A lone tyrosine sits on a helix of our target, a SAP domain-containing protein from Chloroflexota, at a site rich in arginine, lysine and greasy side chains. The binder is an antibody Fv, made of heavy-chain (HC) and light-chain (LC) variable domains.

The target, which may be one domain of the full protein: MDFEEFLQHFRSDDLSYALKSLELPTTGNKPDRVSRLVDLEKNGTEVKQILRAFRVDDVKRAAKSVGLI

The starting binder: VH: QVQLQQSAAELARPGASVKMSCKASGYTFTGYFMHWVKQRPGQGLEWIGYIDPYDGDTEYNQNFKDKTTLTADKSSSTAYMQLNSLTSEDSAVYYCARTGGHSGFAYWGQGTLVTVSA VL: DIVLTQSPASLAVSLGQRATISCRASESLENSILAFLNWFQQTPGQPPKLLIYGTSNLASGVPARFSGSGSGTDFSLNIHPMEEDDTAMYFCQQLDLVTVTFGGGTKLEIK

Predicted complex (target, then binder):
């Protein structure tokens, strides 16, 4: 599963929280928010570092949703 | 401001059950898991498990899986923990706790003392 | 499950000196998709109070004389300078996507 696909399992509010923590724009719809986080990964930010910007409960919920845990 | 208010102390006999509550205020109840932690007198902390109030999903420490039941009521913003088949080993303070916006347990209830006595 | 071993179990430190408490994990926290090492203070009759989250981040309202460090399996809590109010139990905690684990605790008191 790629990172963009994983991000679809987060709520739009969860994505907004992470973007704010990373000091990135929170504007737009869910696809816009996903795109900004994907761009971070494509520009060299490690997936683990991006996930640390979320509330841990949001990451747990998404991971359970995709069957990773 | 975030507050977790726990129910009053319980005195119970061996073999009985008790159900305690943790009422949340000052945040969106369904946005965070509610964790439960046990502490026996003069002892360390044991993680019991959590409930996701959004959908009722739970995860238990294996040591508590047959002992405890976690539930939540969205309409009252209250999480519950039931302890079954009580023994003296269940005598402890039980805390509810929530993570902050980060990973740590930033918010704790005041604790509910359970005393199991013959 | 990850086991956290704290050392020492008990520590006495003179006012103004440095207290160092160690927490060792049974396996590297780097092995998890997402794992955190946190520190708590607890005084008798009170719930635990979060001091440090994510290895080294100071929790809100916690004085700067508290600091955390470490990586992999080895983590430390430092208190410098030691003050009278720092007499308490201290616990480390590991939190990952699956479980939560606490260390056994370290009793810290004024020498």
């Amino acid at each position: 599963m790629d990172f963009e696909e994983f991000l679809q399992h987060f709520r739009s509010d969860d994505l907004s929280y992470a973007l704010k923590s990373l000091e990135l724009p929170t504007t737009g719809n869910k696809p816009d928010r996903v795109s900004r986080l994907v761009d971070l990964e494509k520009n060299g930010t490690e997936v683990k570092q991006i996930l640390r910007a979320f509330r841990v409960d949001d990451v747990k919920r998404a991971a359970k949703s995709v069957g990773l845990i | 401001q975030v507050q977790l208010q726990q129910s009053a102390a319980e005195l119970a006999r061996p073999g009985a059950s008790v159900k305690m509550s943790c009422k949340a205020s000052g945040y969106t109840f369904t946005g965070y898991f509610m964790h439960w932690v046990k502490q026996r007198p003069g002892q360390g902390l044991e993680w019991i498990g959590y409930i996701d109030p959004y959908d009722g999903d739970t995860e238990y420490n294996q040591n508590f899986k047959d002992k405890t039941t976690l539930t939540a009521d969205k309409s009252s913003s209250t999480a519950y923990m039931q302890l079954n088949s009580l023994t003296s080993e269940d005598s402890a303070v039980y805390y509810c706790a929530r993570t902050g916006g980060h990973s740590g347990f930033a918010y704790w209830g005041q604790g509910t003392l359970v005393t199991v006595s013959a | 499950d990850i086991v956290l071993t704290q050392s020492p179990a008990s520590l006495a430190v003179s006012l103004g000196q440095r207290a160092t408490i160690s927490c060792r994990a049974s396996e590297s926290l780097e092995n998890s998709i997402l794992a955190f090492l946190n520190w708590f203070q607890q005084t008798p009759g009170q719930p635990p109070k979060l001091l440090i989250y994510g290895t080294s981040n100071l929790a809100s309202g916690v004085p700067a004389r508290f600091s955390g460090s470490g990586s992999g399996t080895d983590f430390s809590l430092n208190i410098h300078p030691m003050e009278e109010d720092d007499t308490a139990m201290y616990f480390c905690q590991q939190l990952d996507l699956v479980t939560v684990t606490f260390g056994g605790g370290t009793k810290l008191e004024i020498k």

Every structure and every change in binding here is computed, not measured. Numbering runs sequentially along each chain instead of following an antibody scheme. Binder residues carry an HC or LC label, and unlabelled residues belong to the target.

At the start, HC Asp52 forms a salt bridge with Arg61, while HC Asp57 and HC Glu59 pair with Lys64. The light chain's loops rest against Leu51, Arg52, Val56, Val59 and Ile69. Each trial modifies the baseline, meaning the best design so far.

## Trial 1: HC F33I and H102N

Relative to the starting design, the binder with HC F33I and H102N is predicted to bind better. In CDR-H1, HC Ile33 keeps the phenylalanine's backbone hydrogen bond to Asp57 and its packing on Asp57 and Lys60, but leaves Arg61. In CDR-H3, HC Asn102 brushes a wider patch around Tyr17 and Val56 than the histidine did.

The backbones of HC Thr30 and HC Gly31 now hydrogen-bond to Arg61, perhaps using room the ring vacated, and HC Tyr50 meets Lys60. Losses include the HC Glu59 salt bridge and HC Gly101's bond to Tyr17. Neither replacement can take sole credit, and both enter the baseline.

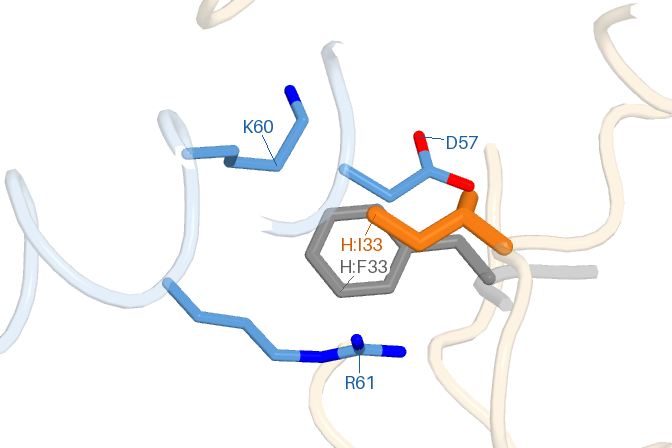
HC F33I beside Asp57, Lys60 and Arg61, with the old side chain in gray, the new one in orange and the target's residues in blue. In every panel, a dashed line is a polar contact in that particular model; some don't hold up in repeat predictions, and the text doesn't count them.

## Trial 2: HC G101W

With HC G101W, the binder is expected to hold the target less strongly. In the baseline, this CDR-H3 glycine makes a backbone-to-backbone hydrogen bond with Val56. Tryptophan gives that up and packs on Tyr17, while HC Thr99 gains a bond to Asp57. Having no side chain may be what lets the loop approach Val56 so closely. The glycine stays.

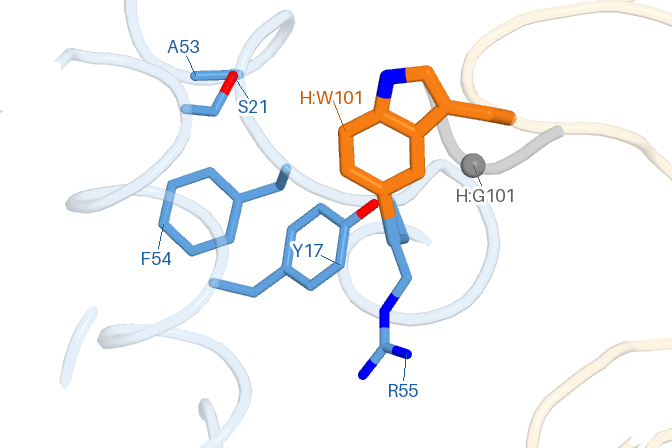
HC G101W with Tyr17, Ser21, Ala53, Phe54 and Arg55.

## Trial 3: HC G101L and LC L34F

The predicted effect of HC G101L with LC L34F is to weaken binding sharply. HC Leu101 trades the backbone bond with Val56 for one to Tyr17. In CDR-L1, LC Phe34 still packs on Leu51 and Val59 but loses the leucine's contact with Arg52, and LC Glu30 and LC Ser32 lose their backbone bonds to Lys48. Extra bulk may displace both loops, though the blame cannot be divided. Neither replacement is kept.

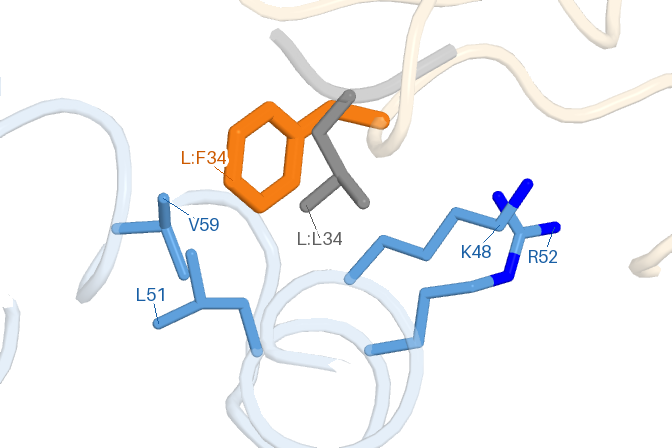
LC L34F with Lys48, Leu51, Arg52 and Val59.

## Trial 4: HC Y54R

The binder is altered by HC Y54R, and its modelled grip tightens. The CDR-H2 tyrosine packed on Arg11, whereas the arginine packs on both Arg11 and Arg61. That brings like charges together, which would normally be a warning. Arginines can stack their flat guanidinium groups, however, and nearby HC Asp52 may offset some of the charge. HC Arg54 joins the baseline.

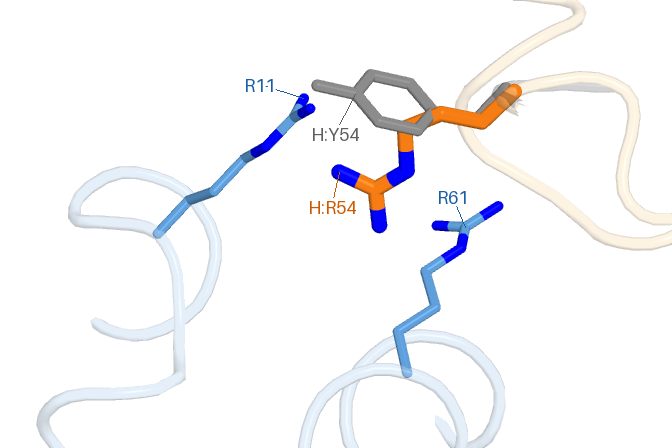
HC Y54R with Arg11 and Arg61.

## Trial 5: HC D52G

As far as predicted binding goes, HC D52G is severely detrimental. The CDR-H2 aspartate formed a salt bridge with Arg61, and with glycine there the binder cannot be placed reliably on the target, so no new contacts can be read. The carboxylate plausibly anchors this arginine-rich corner, although glycine could also make the loop floppier. The aspartate stays.

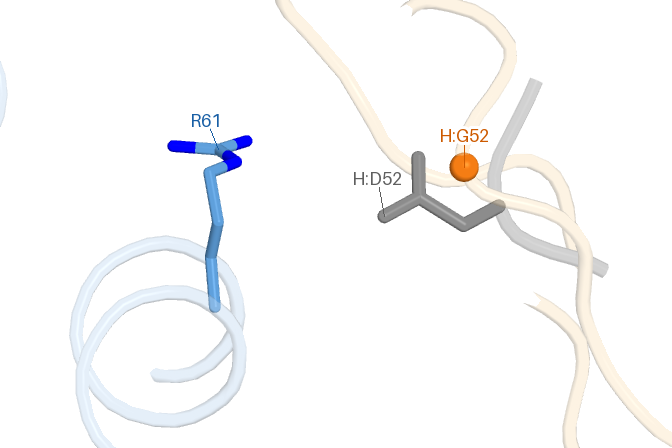
HC D52G with Arg61.

## Trial 6: LC S32H

Compared with the baseline, the binder with LC S32H is expected to bind about the same. This CDR-L1 position hydrogen-bonds to Lys48 through its backbone, and histidine does so just as serine did. The side chain seems to have little to do, and the baseline is unchanged.

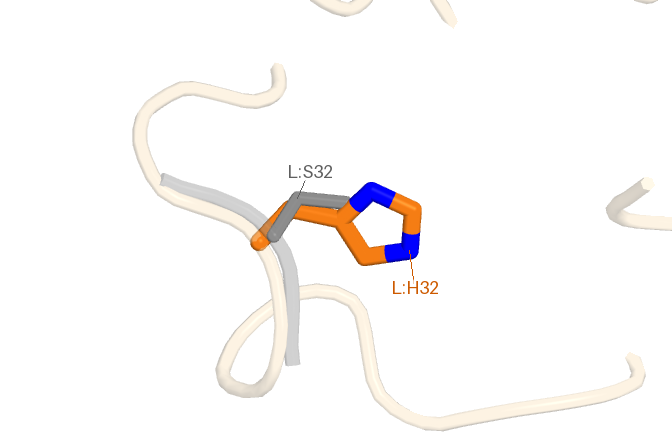
LC S32H, with no target residue near enough to be drawn.

## Trial 7: LC F36Y

Given LC F36Y, the binder is predicted to hold the target about as strongly as before. The CDR-L1 phenylalanine packed on Arg52 and Val56. Tyrosine keeps only the Val56 contact, and its hydroxyl finds no target partner in this model. Either ring appears able to cover the valine. The replacement is not adopted here.

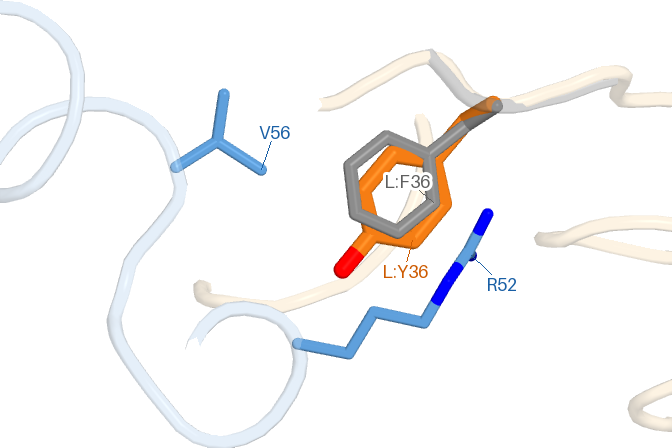
LC F36Y with Arg52 and Val56.

## Trial 8: LC I33Y and V98W

Together, LC I33Y and V98W greatly weaken computed binding. LC Ile33 packed on Leu68, while the tyrosine lies against Lys48 and Leu51. In CDR-L3, LC Trp98 touches Ile69 as the valine did. Elsewhere, LC Ser32 loses its bond to Lys48, and both HC Thr99 and LC Leu95 come off Val56. One or both large rings may be prying the interface out of position, and both are dropped.

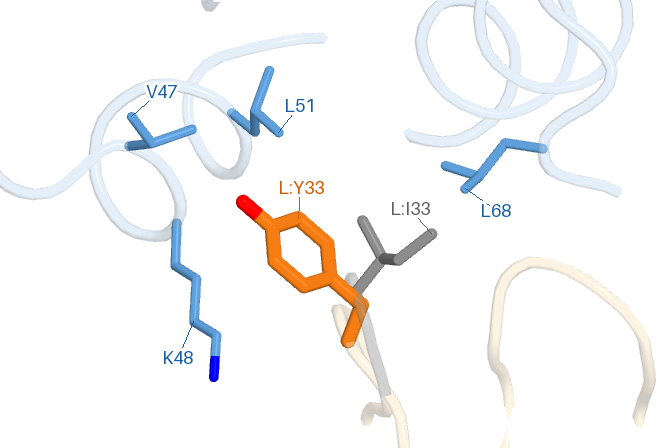
LC I33Y with Val47, Lys48, Leu51 and Leu68.

## Trial 9: HC G31E and LC V98L

HC G31E and LC V98L leave the predicted grip much as it was. In CDR-H1, HC Glu31 retains the glycine's backbone bond to Arg61 and adds salt bridges with Arg11 and Arg55. It also lands near Asp14 and Asp58, whose repulsion may cancel the benefit. LC Leu98 simply takes over the valine's packing on Ile69. The baseline stands.

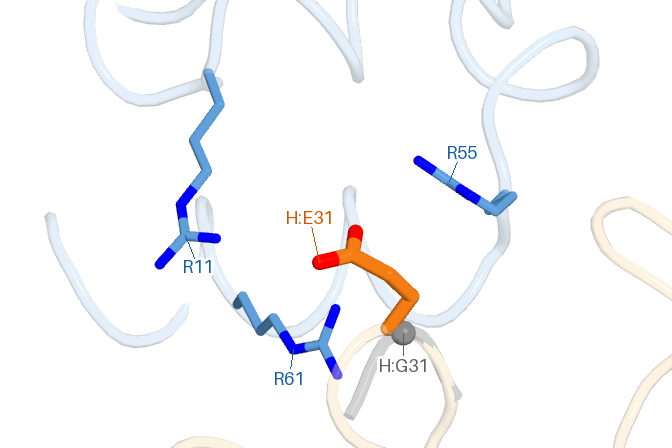
HC G31E with Arg11, Arg55 and Arg61.

## Trial 10: LC S32W

For modelled binding, LC S32W is roughly neutral. Tryptophan preserves the backbone bond to Lys48 and adds no contact of its own. With serine, histidine and tryptophan all faring alike, this side chain probably points away from the target. Serine is retained.

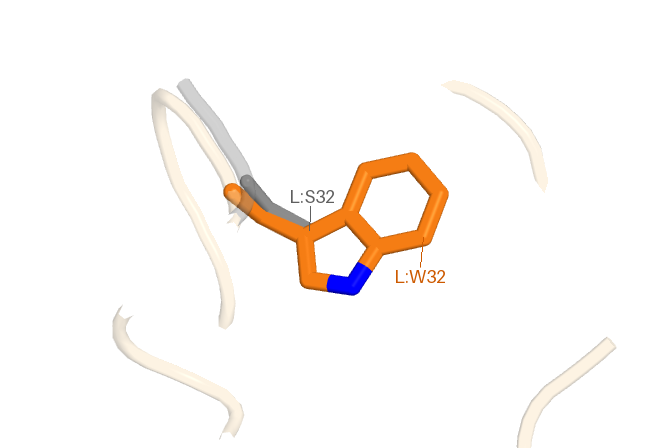
LC S32W, with no target residue within drawing range.

## Trial 11: HC I33R and LC L34I

Against the baseline, the binder with HC I33R and LC L34I is predicted to bind far worse. HC Arg33 loses the isoleucine's hold on Asp57 and Lys60 and only grazes Arg55 and Val56. LC Ile34 makes just glancing contact where leucine packed on Leu51, Arg52 and Val59. HC Tyr50 and LC Phe36 also lose their packing.

A long cation may be unwelcome beside Lys60 and Arg61, and isoleucine's earlier branching may fit the leucine's niche poorly. Either could be responsible, and neither is kept.

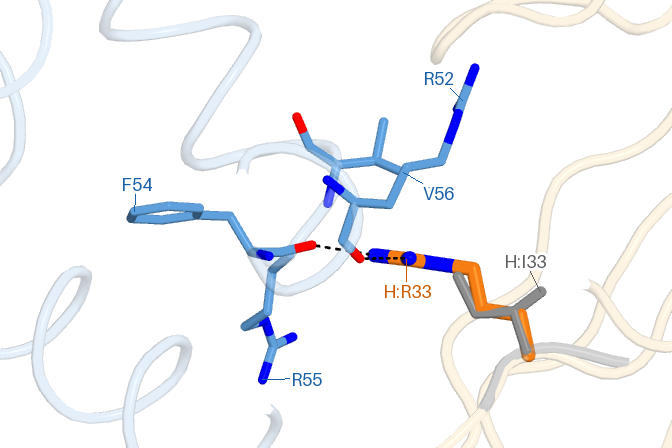
HC I33R with Arg52, Phe54, Arg55 and Val56, the old binder overlaid on the new pose.

## Trial 12: HC I33N and D57W

If the binder takes HC I33N and D57W, it is expected to bind less strongly. HC Asn33 keeps the backbone bond to the target's Asp57 and adds a side-chain bond to it, but no longer packs on Lys60. In CDR-H2, HC Trp57 replaces a salt bridge to Lys64 with plain packing. LC Leu97 regains Ile69 but loses a backbone bond to Lys60. The new contacts apparently fail to repay what is lost around these lysines, so the baseline holds.

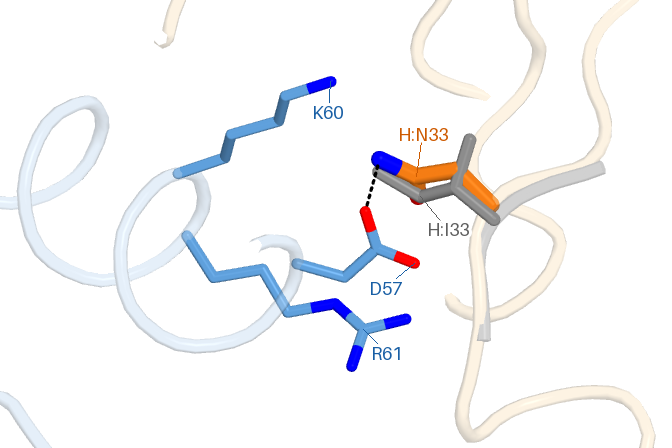
HC I33N with the target's Asp57, Lys60 and Arg61.

## Trial 13: HC S103T and LC F36Y

In the prediction, HC S103T with LC F36Y strengthens binding. The CDR-H3 serine had no stable contact, and threonine lightly touches Val56. LC Tyr36 keeps the phenylalanine's packing on Arg52 and Val56 and now hydrogen-bonds to the backbone of Arg52. HC Asn102 gives up its own bond to that backbone and packs on Tyr17. HC Tyr32 gains a bond to Arg55, HC Asp57 packs on Lys64, and HC Thr99 leaves Val56.

LC F36Y alone made little difference in trial 7, so the threonine seems to matter, either by itself or by helping to seat the tyrosine. Both are carried forward.

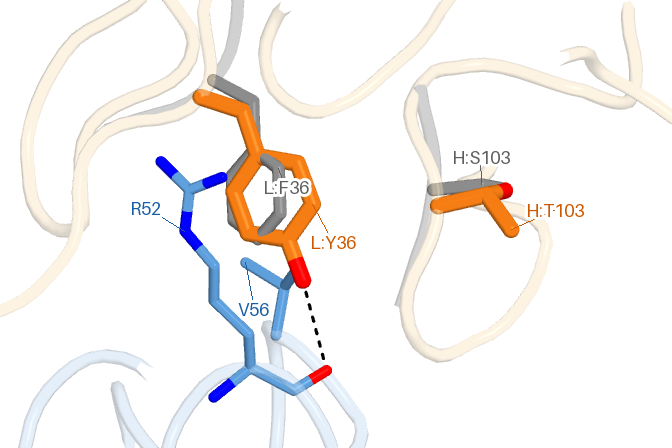
LC F36Y and HC S103T with Arg52 and Val56.

## Trial 14: LC L29Q

After LC L29Q, the computed grip is essentially unchanged. The CDR-L1 leucine had no lasting contact with the target, and glutamine only skims Lys48. LC Ser32 loses its bond to that lysine at little apparent cost, suggesting some slack at this edge of the interface. The leucine remains.

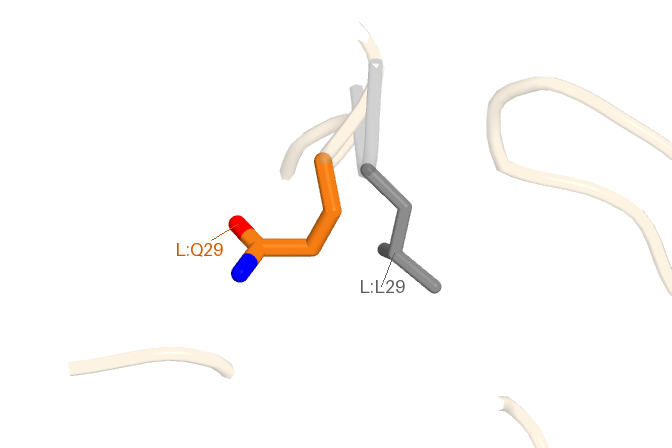
LC L29Q, with no target residue close enough to show.

## Trial 15: HC R54D and G101V

HC R54D with G101V is predicted to be highly detrimental. An aspartate looks like a natural partner for Arg11 and Arg61, yet it hardly reaches Arg61 and forfeits the packing that HC Arg54 provided. HC Val101 rests on Tyr17 instead of bonding to Val56. HC Asn102 loses Tyr17 and its bond to Ser21, and LC Tyr36 loses its bond to Arg52. Since the glycine changes too, this is no clean test of charge at HC 54. Both replacements are discarded.

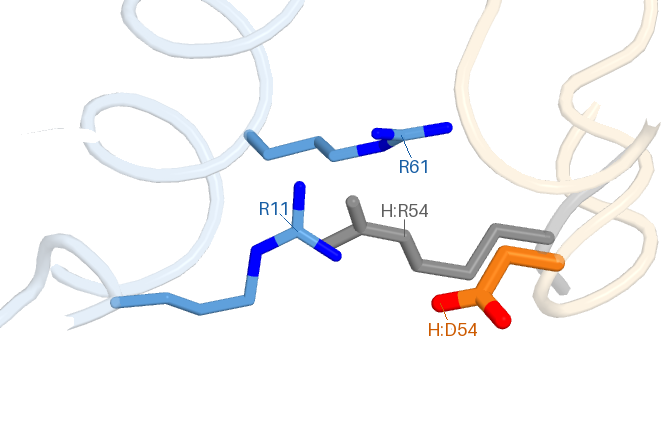
HC R54D with Arg11 and Arg61.

## Trial 16: HC Y50W and LC E30N

Relative to the baseline, the binder with HC Y50W and LC E30N is expected to bind about equally well. In CDR-H2, HC Trp50 only brushes Lys60, where the tyrosine packed. LC Asn30 keeps the glutamate's backbone bond to Lys48. HC Asp55 gains a salt bridge with Lys64, which may balance the packing lost by HC Asp57 on Lys64 and by LC Leu95 on Val56. Neither replacement is adopted.

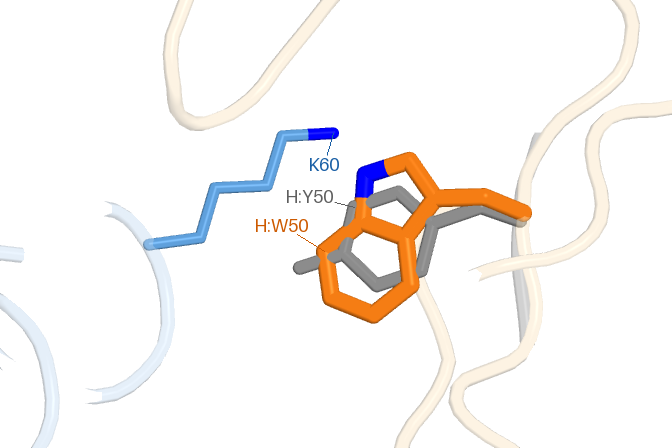
HC Y50W with Lys60.

## Trial 17: HC T99W and G101A

With HC T99W and G101A, both in CDR-H3, the binder is expected to hold less strongly. HC Trp99 grazes Val56 and Asp57, adding little to the threonine's faint contact with Asp57. HC Ala101 packs on Val56 but loses the backbone bond to it. HC Asn102 moves from Tyr17 and Ser21 to the backbone of Ala53, and HC Tyr32 loses its bond to Arg55. Even a methyl group may be too much at HC 101, though the tryptophan could share the blame. The baseline is kept.

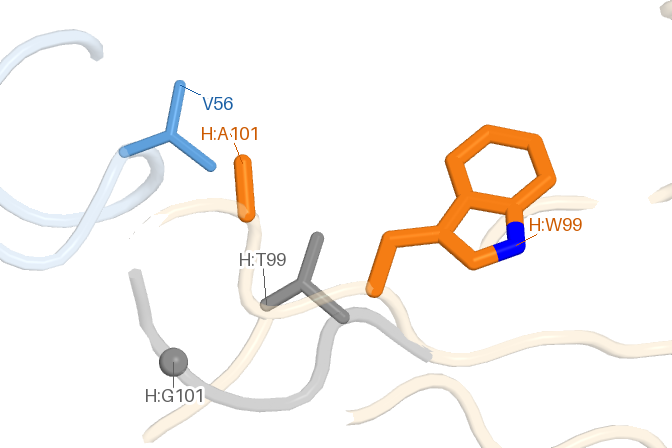
HC G101A and T99W with Val56, the old binder overlaid on the new pose.

## What the target wants

The best design comes from trial 13 and carries HC F33I, Y54R, H102N and S103T along with LC F36Y. It is predicted to bind far better than the start, with a confidently modelled interface.

Its sequence: VH: QVQLQQSAAELARPGASVKMSCKASGYTFTGYIMHWVKQRPGQGLEWIGYIDPRDGDTEYNQNFKDKTTLTADKSSSTAYMQLNSLTSEDSAVYYCARTGGNTGFAYWGQGTLVTVSA VL: DIVLTQSPASLAVSLGQRATISCRASESLENSILAYLNWFQQTPGQPPKLLIYGTSNLASGVPARFSGSGSGTDFSLNIHPMEEDDTAMYFCQQLDLVTVTFGGGTKLEIK

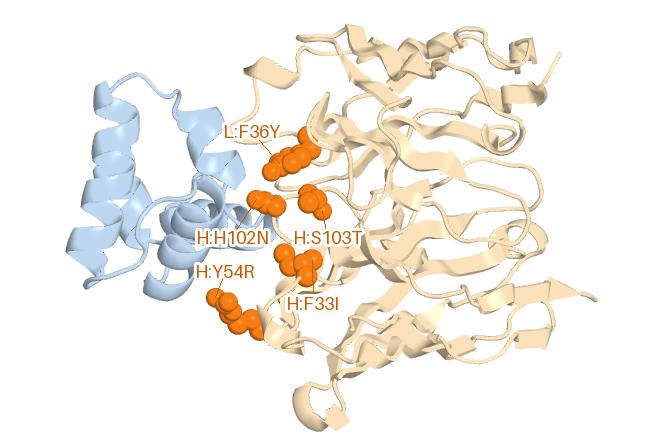
The whole final complex, with the target in pale blue, the binder in pale orange and the side chains that differ from the start as orange spheres.

On the target's basic face, the predictions favor an aspartate at HC 52 to pair with Arg61, and a long arginine at HC 54 to lie against Arg11 and Arg61. They also support, from paired replacements only, an acid at HC 57 for Lys64 and isoleucine at HC 33 against Asp57 and Lys60.

Around Val56, they favor a close fit. Every design that replaces HC Gly101 loses the backbone bond there and is predicted to bind worse. The preferred neighbors are HC Asn102, reaching Tyr17 and Ser21, and HC Thr103 combined with LC Tyr36, which covers Val56 and bonds to Arg52.

Along the greasy patch of Leu51, Val59, Leu68 and Ile69, the models favor moderate aliphatic side chains: LC Ile33, LC Leu34, LC Leu97, and valine or leucine at LC 98. Designs with large rings at LC 33, 34 or 98 fare badly, though none tests a ring alone. LC 29, 30 and 32 appear tolerant but offer no predicted gain. Above all, the predictions advise against removing the HC 52 acid, crowding HC 101, or choosing a residue by charge alone without checking its reach and its neighbors.